Our target is a DUF488 family protein from Glutamicibacter: MTEILIKRAYTEPSDHDGYRILVDRLWPRGLTKAALGLDQWAKSLAPSSELRKAWNHDTDQFEQFAAQYKDELNQNAAVDEFLELVDPMPTITLVYAARNEQANHAMVLREYLLEQLKLR

Our starting binder is a 121-residue nanobody: EVQLVESGGGLVQAGGSLRLSCAASGRTFSINAMGWFRQAPGKERTFVARIFWKNDTTYYADSVKGRFTISRDNAKNTVYLQMNSLKPEDTAIYYCAATVQNEDLRVTTYWGQGTQVTVSS

This is the structural model for those sequences.
């Protein structure tokens, strides 16, 4: 089953990252395509602009944000297409720009995708 | 847009071999990956094999490992599927798929029309 890693955009890419996907709605400031080494920019998997602004990176509200983001993903047709692409891959890495490595949308997305892969 | 043209399908006896080809053409594009899916009558389309352009990493469905080999010719934007030790269970329409990356690194999947592979017992 696919291993899903998460890594900040500002951390050096590794050969062990496998297929690298940017899961932010906005391009990380100050980074070039070459520096990021991305295989895909999956803007459609990022939280909506409304949800991102409502959360405002408030750690106290992270669990509420996570629940709302999973609700968006449940209704997002792009998830099934993405899973079909990555299912045969041994390793993928979700790349994100947020500074808080312990409370960010990439963590939520990773958990969601792993759960969906088990159901397939 | 990108067009995919498959060739190499046909009728073969069990234990035989076939080689499928798929060429990608069109306006300026950057291939992310190419591969094959197959669909037997009355069944869902399933993954067969894929190769990534970045590093030639290959992936295979468990049912074809050791019998099928995917390869590419970058100069021709072409992917090949060498199918050995064919079984009646391999009978299906084989669809070429290409994941193409645009300037914004968005990925779009294009599909060919399919080529029939029939393996007689």
């Amino acid at each position: 089953m696919t291993e899903i890693l998460i890594k900040r955009a500002y951390t050096e890419p590794s050969d062990h990252d496998g297929y690298r996907i940017l899961v932010d709605r906005l391009w990380p400031r100050g980074l070039t395509k070459a520096a990021l080494g991305l295989d895909q920019w999956a803007k459609s998997l990022a939280p909506s602009s409304e949800l991102r602004k409502a959360w405002n990176h408030d750690t106290d509200q992270f669990e509420q944000f996570a629940a709302q983001y999973k609700d968006e993903l449940n209704q997002n047709a792009a998830v099934d297409e993405f899973l079909e692409l990555v299912d045969p891959m041994p390793t993928i890495t979700l790349v994100y720009a947020a500074r808080n490595e312990q409370a960010n949308h990439a963590m939520v997305l990773r958990e969601y995708l792993l759960e969906q892969l088990k159901l397939r | 847009e990108v067009q995919l043209v498959e060739s190499g399908g046909g009728l073969v006896q069990a234990g035989g071999s076939l080689r499928l080809s798929c060429a990608a053409s069109g306006r300026t594009f950057s291939i992310n990956a190419m591969g094959w899916f197959r669909q037997a009558p009355g069944k869902e389309r399933t993954f067969v094999a894929r190769i990534f352009w970045k590093n030639d990493t290959t992936y295979y469905a468990d049912s074809v490992k050791g019998r099928f080999t995917i390869s590419r010719d970058n100069a021709k934007n072409t992917v090949y599927l060498q199918m050995n030790s064919l079984k009646p269970e391999d009978t299906a329409i084989y669809y070429c798929a290409a994941t193409v990356q645009n300037e914004d690194l968005r990925v779009t999947t294009y599909w060919g029309q399919g080529t029939q592979v029939t393996v007689s017992s």

The site we follow includes the target's Gly18 and Tyr19, Trp27 and Lys33, a loop from Leu38 to Trp41, and a stretch from Glu84 to Pro90 that passes from helix into loop. Every structure and outcome here is computed, and none comes from an assay. Numbering runs sequentially along each chain, with no antibody scheme, and substitutions are always in the binder. The best design so far is the incumbent; we begin with one that cannot be placed confidently on the target.

## Design 1

We first assess p.Glu103Thr, in CDR3, and the variant is predicted to bind less strongly than the incumbent. A negative charge goes, but neither design has a reliable pose to explain the result.

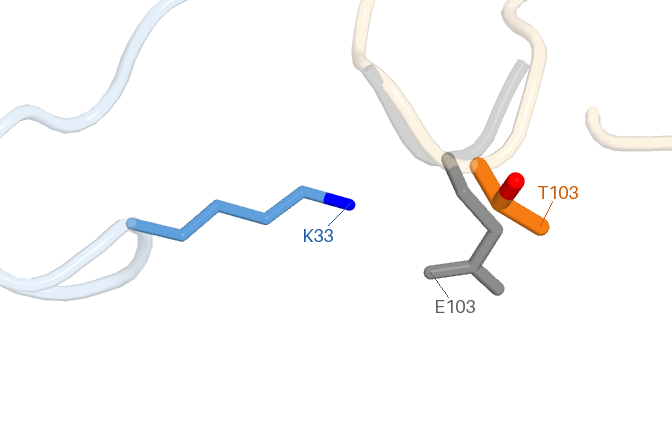
Here is p.Glu103Thr, with the old side chain gray, the new one orange and target Lys33 blue. These views use one predicted model apiece and draw its polar contacts as dashes; the description keeps to bonds found in a majority of the models.

## Design 2

With p.Phe52Leu in place, the nanobody is expected to bind worse. CDR2 trades an aromatic ring for a smaller, branched side chain, and the placement stays too uncertain to interpret.

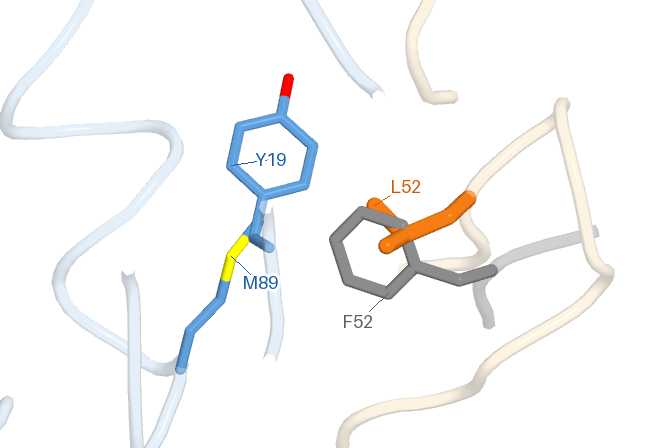
We see p.Phe52Leu with target Tyr19 and Met89.

## Design 3

For p.Glu103Val, predicted binding deteriorates. Like threonine, nonpolar valine falls short of glutamate, again with no dependable contacts to tell us why.

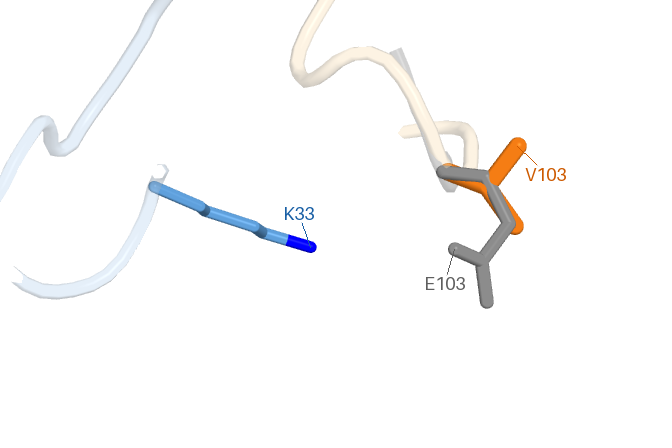
This is p.Glu103Val near target Lys33.

## Design 4

The p.Asn32Thr/p.Tyr59Asn variant is predicted to bind better and becomes the incumbent. Now we have a credible pose: Thr32 in CDR1 rests against target Tyr19, and Asn59 in CDR2 against target Pro88. Threonine's methyl group may suit the aromatic ring, but we cannot divide the credit between the substitutions.

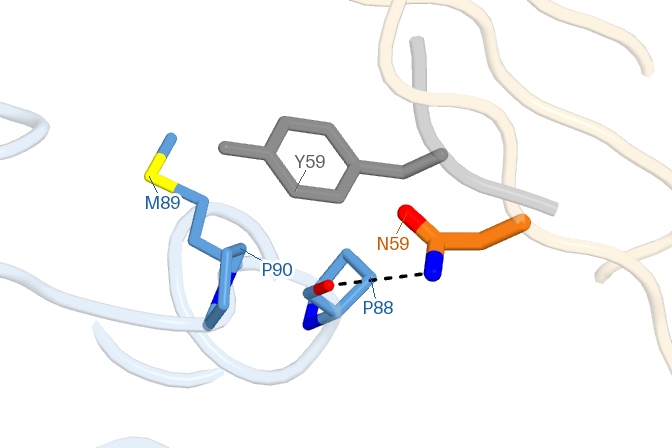
Here p.Tyr59Asn appears with target Pro88, Met89 and Pro90.

## Design 5

Where p.Thr32Gln is made, computed affinity falls steeply. Threonine lay against target Tyr19; with the longer, more flexible glutamine, the pose is no longer reliable. In this background, the compact side chain seems to fit better.

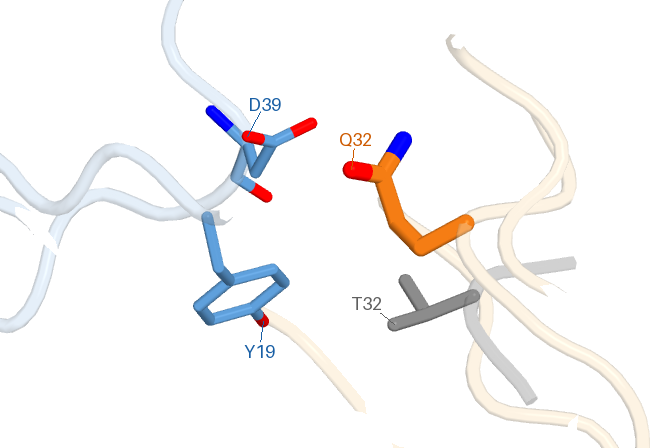
We see p.Thr32Gln with target Tyr19 and Asp39.

## Design 6

Next we assess p.Thr57Ala/p.Leu105Pro, which is predicted to bind far less strongly, with no settled pose. Binder Thr57 had no steady contact. Leu105 in CDR3, however, nestled among target Trp27, Lys33, Leu38 and Trp41, making a backbone-to-backbone hydrogen bond with that last residue. Proline constrains the backbone and lacks an amide hydrogen, so it is the likelier cause.

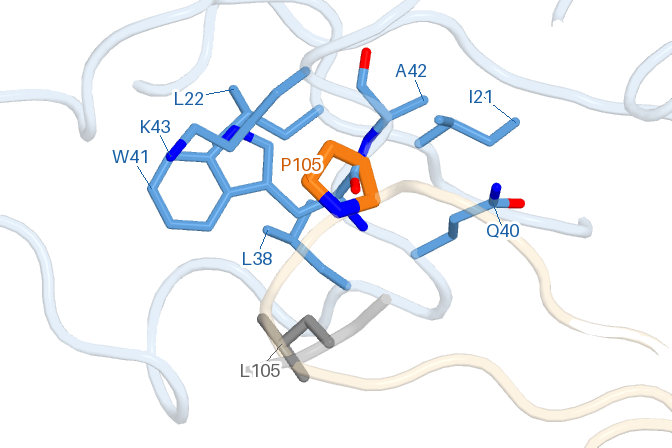
Laid onto the earlier pose, p.Leu105Pro appears by target Leu38, Gln40 and Trp41.

## Design 7

With p.Glu103Trp in place, binding is expected to be much worse. The binder's Glu103 made a backbone hydrogen bond to target Lys33, and the variant has no trustworthy placement. Tryptophan keeps those backbone atoms, so the effect may come through charge or loop shape.

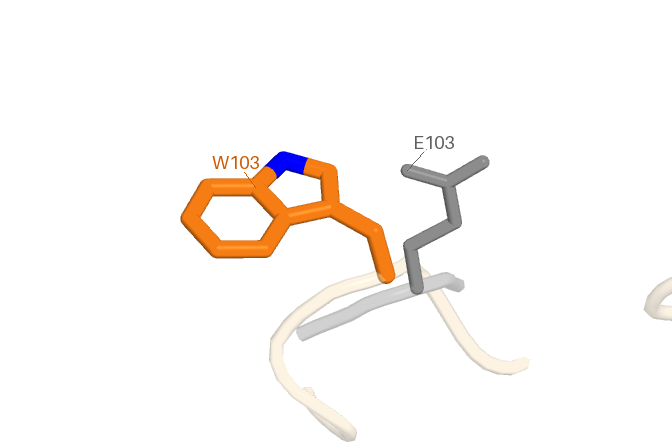
This is p.Glu103Trp, with no target residue close enough to draw.

## Design 8

For p.Phe52Leu/p.Asp104Glu/p.Leu105Ala, modelled binding deteriorates sharply, and the pose becomes uncertain. Binder Phe52 lay against target Pro88 and Met89, while binder Asp104 only grazed target Trp41. Alanine also removes most of the side chain that occupied the patch around target Trp27. Lost nonpolar packing is plausible, though no substitution is isolated.

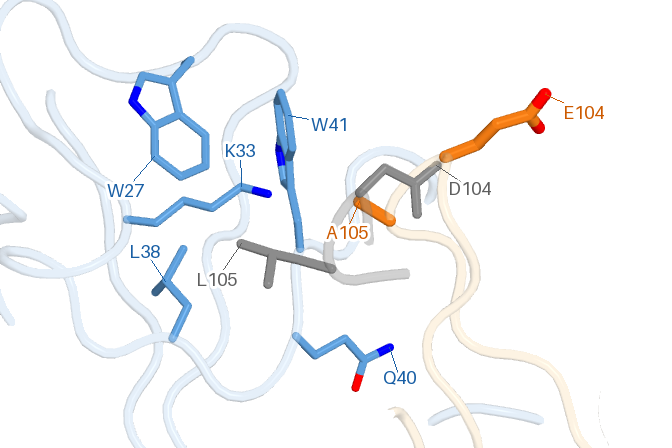
On the earlier pose, p.Asp104Glu/p.Leu105Ala appears with target Trp27, Leu38 and Trp41.

## Design 9

The p.Arg50Thr/p.Lys54Arg/p.Leu105Tyr variant is predicted to bind far worse and cannot be placed reliably. In CDR2, Arg50 hydrogen-bonded to the backbone of target Glu84, while Lys54 bonded to the backbone of target Gly18 and formed a salt bridge with target Asp39. Arginine keeps lysine's charge but changes its geometry, and tyrosine may crowd leucine's niche. Any of the three could contribute.

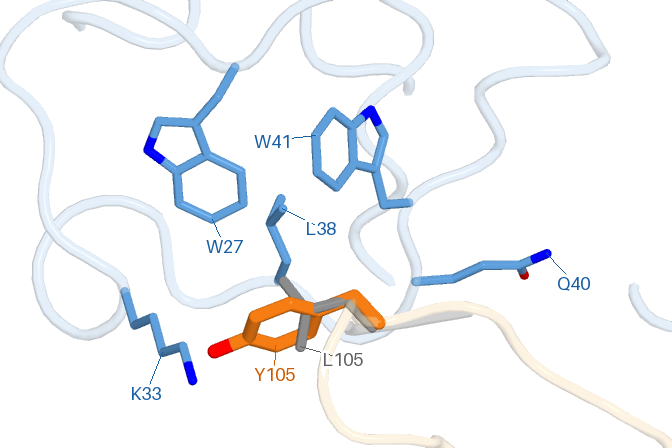
We see p.Leu105Tyr among target Trp27, Lys33, Leu38 and Trp41.

## Design 10

Where p.Arg50Gly is made, predicted affinity climbs greatly, giving us a new incumbent. Arginine's hydrogen bond to the target's Glu84 backbone goes, and glycine merely brushes target Pro88.

But the pose shifts. In the binder's framework, Phe37 now meets target Glu84, Arg45 forms a salt bridge with that same glutamate, and Phe47 leans on target Asp87. In exchange, binder Thr32 loses its packing with target Tyr19, binder Phe52 with target Pro88, and binder Glu103 its bond to target Lys33. Removing a long side chain probably lets the framework settle against the target.

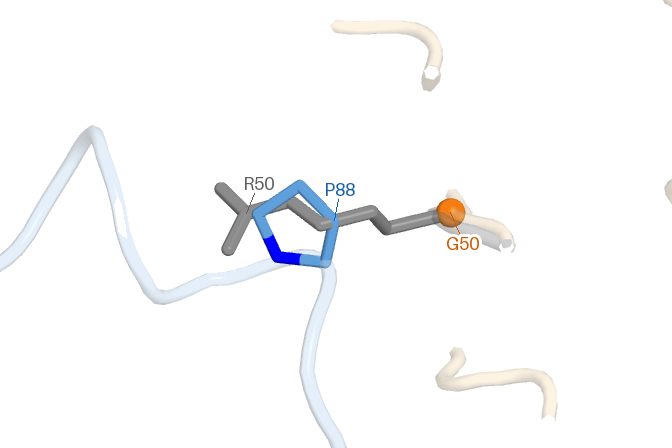
Here is p.Arg50Gly by target Pro88, with the old binder laid onto the new pose.

## Design 11

We assess p.Thr32Tyr/p.Gly50Lys/p.Leu105Arg, and predicted binding is far weaker than the incumbent's, with no clear pose. Binder Thr32 lightly touched target Tyr19 and Met89. The substitutions add bulk there and beside target Pro88, and put a charge into leucine's largely nonpolar niche. Each could be costly.

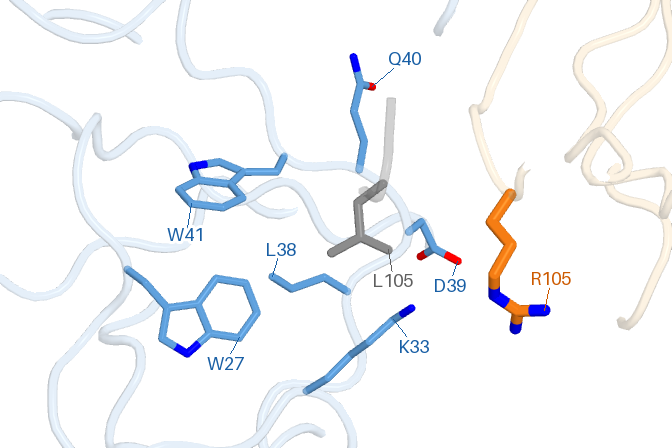
Laid onto the earlier pose, p.Leu105Arg appears with target Trp27, Lys33 and Trp41.

## Design 12

With p.Ser30Gly in place, the nanobody is expected to bind much worse. Neither residue at this CDR1 position contacts the target steadily. Elsewhere, binder Phe47 leaves target Asp87, and binder Phe52 leaves target Gly18 and Tyr19, although hydrogen bonds to target Pro88 and Lys33 appear. Glycine's flexibility may disturb the interface indirectly.

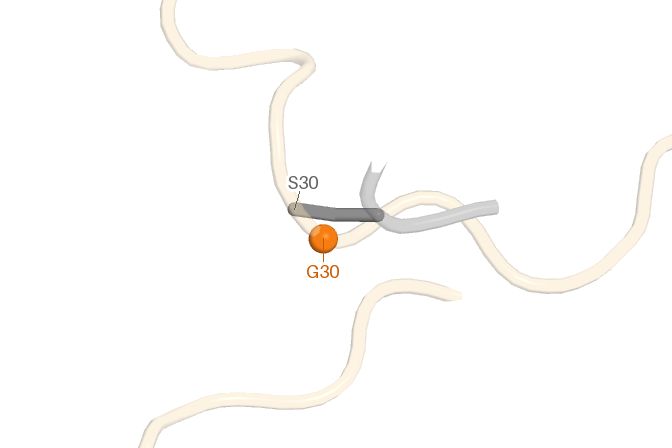
This is p.Ser30Gly, with no target residue near enough to show.

## Design 13

For p.Thr109Ser, computed binding deteriorates greatly, and the placement becomes doubtful. This CDR3 threonine only skimmed target Leu85, so the contacts do not explain why one methyl group matters so much here.

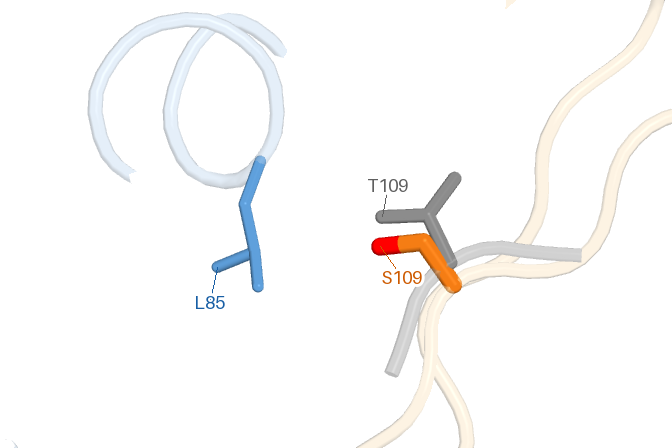
On the earlier pose, p.Thr109Ser appears beside target Leu85.

## Design 14

The p.Gly50Lys/p.Phe52Tyr/p.Thr109Ala variant is predicted to bind far worse, without a dependable pose. Lysine may crowd target Pro88, and tyrosine adds a hydroxyl to a ring that lay against target Gly18, Tyr19 and Met89. Alanine shortens the side chain near target Leu85. We cannot separate these effects.

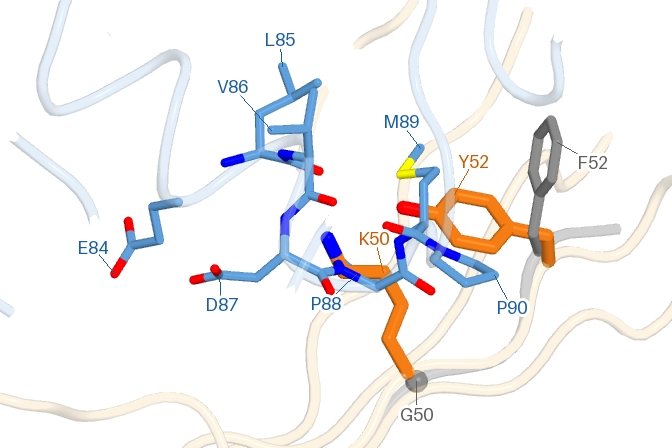
Laid onto the earlier pose, p.Gly50Lys/p.Phe52Tyr appears with target Glu84 through Pro90.

## Design 15

Where p.Thr32Gln/p.Trp53Phe/p.Thr109Ser is made, predicted affinity climbs, and all three substitutions pass into the new incumbent. Binder Gln32 hydrogen-bonds to target Tyr19 and the backbone of target Asp39, where threonine made only glancing contacts. Binder position 53 still has no steady partner, and position 109 still just grazes target Leu85. Binder Ala33 gains packing against target Pro88 as binder Asn59 loses it, and binder Thr99 gains a hydrogen bond to the target's Leu85 backbone.

Recall that p.Thr32Gln and p.Thr109Ser each fared badly alone. Glutamine's reach may suit the shifted pose, or the smaller ring at 53 may help, but the credit belongs to the combination.

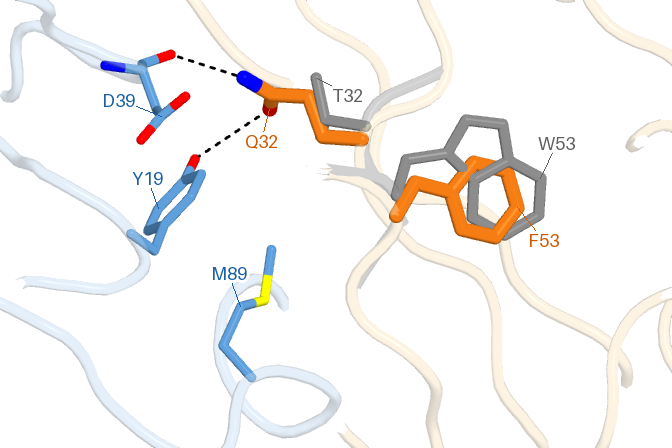
We see p.Thr32Gln/p.Trp53Phe with target Tyr19, Asp39 and Met89.

## Design 16

We assess p.Gly50Leu, and it is predicted to bind far less strongly than the incumbent. Leucine presses against target Pro88, which glycine hardly reached, and binder Phe37 and Asn59 gain contacts there too. Yet binder Ala33 loses target Pro88 and Met89, and binder Phe37 loses target Glu84. Filling this space seems to displace more useful packing.

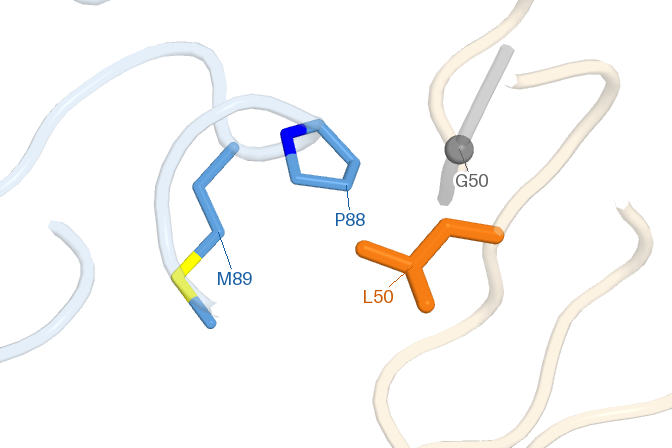
Here is p.Gly50Leu with target Pro88 and Met89.

## Design 17

With p.Gln32Phe/p.Phe52Leu/p.Thr108Val in place, expected binding is much worse and the pose unresolved. Phenylalanine cannot make glutamine's side-chain hydrogen bonds, and leucine lacks the flat ring that covered target Gly18, Tyr19 and Met89. Those look likelier causes than changing CDR3's Thr108, which scarcely met target Leu85, but none is isolated.

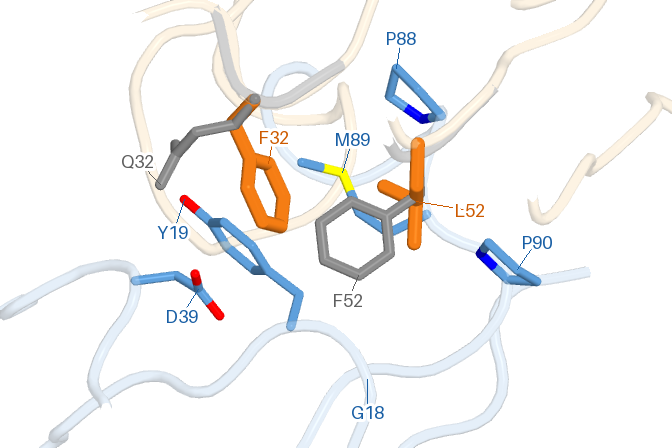
On the earlier pose, p.Gln32Phe/p.Phe52Leu appears with target Gly18, Tyr19, Asp39 and Met89.

## Design 18

For p.Asn59Gln, predicted binding deteriorates sharply, leaving no convincing pose. Asparagine hydrogen-bonded to target Thr2 and the backbones of target Asp87 and Met89, while lying against target Met89 and Pro90. Glutamine offers the same amide one carbon farther out, probably too far for that network.

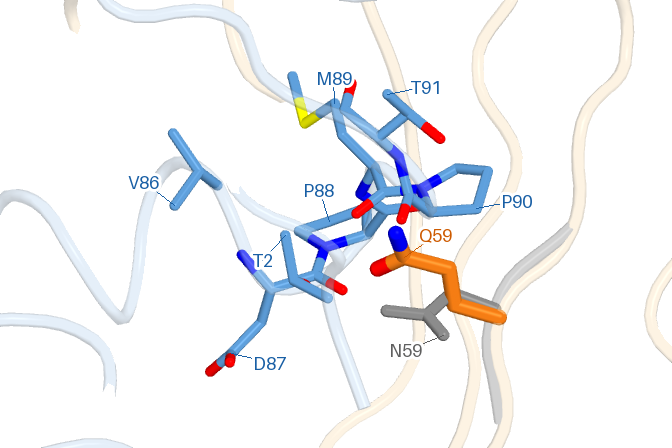
Laid onto the earlier pose, p.Asn59Gln appears with target Thr2, Asp87, Met89 and Pro90.

## What the target wants

The best overall is design 15, predicted to bind far better than the start, with a confidently modelled interface: EVQLVESGGGLVQAGGSLRLSCAASGRTFSIQAMGWFRQAPGKERTFVAGIFFKNDTTNYADSVKGRFTISRDNAKNTVYLQMNSLKPEDTAIYYCAATVQNEDLRVTSYWGQGTQVTVSS

Relative to the start, it carries p.Asn32Gln/p.Arg50Gly/p.Trp53Phe/p.Tyr59Asn/p.Thr109Ser.

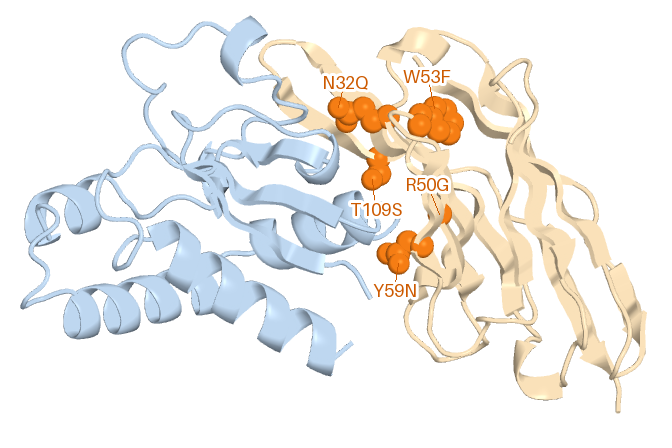
The whole complex shows the target in pale blue, the binder in pale orange and the changed side chains as orange spheres.

Along the target's Glu84 to Pro90 stretch, the predictions favor a close approach, with glycine at binder position 50 and asparagine's short amide at 59. The framework supplies aromatic packing from Phe37, Phe47 and Trp111 and a salt bridge from Arg45, though none of these is varied.

Around target Gly18, Tyr19 and Asp39, they favor a binder with phenylalanine's ring at 52, a positive lysine at 54 and, in the final combination, a hydrogen-bonding glutamine at 32. Against target Trp27 and Trp41, they favor nonpolar Leu105 in the binder, with its backbone free to hydrogen-bond, although its replacements all come with other substitutions.

They disfavor bulk at binder position 50, extra length at 59, leucine at 52, glycine at 30 and, in the early designs, replacing glutamate at 103. They also favor judging each substitution in context, since one that hurts alone can belong to a better combination.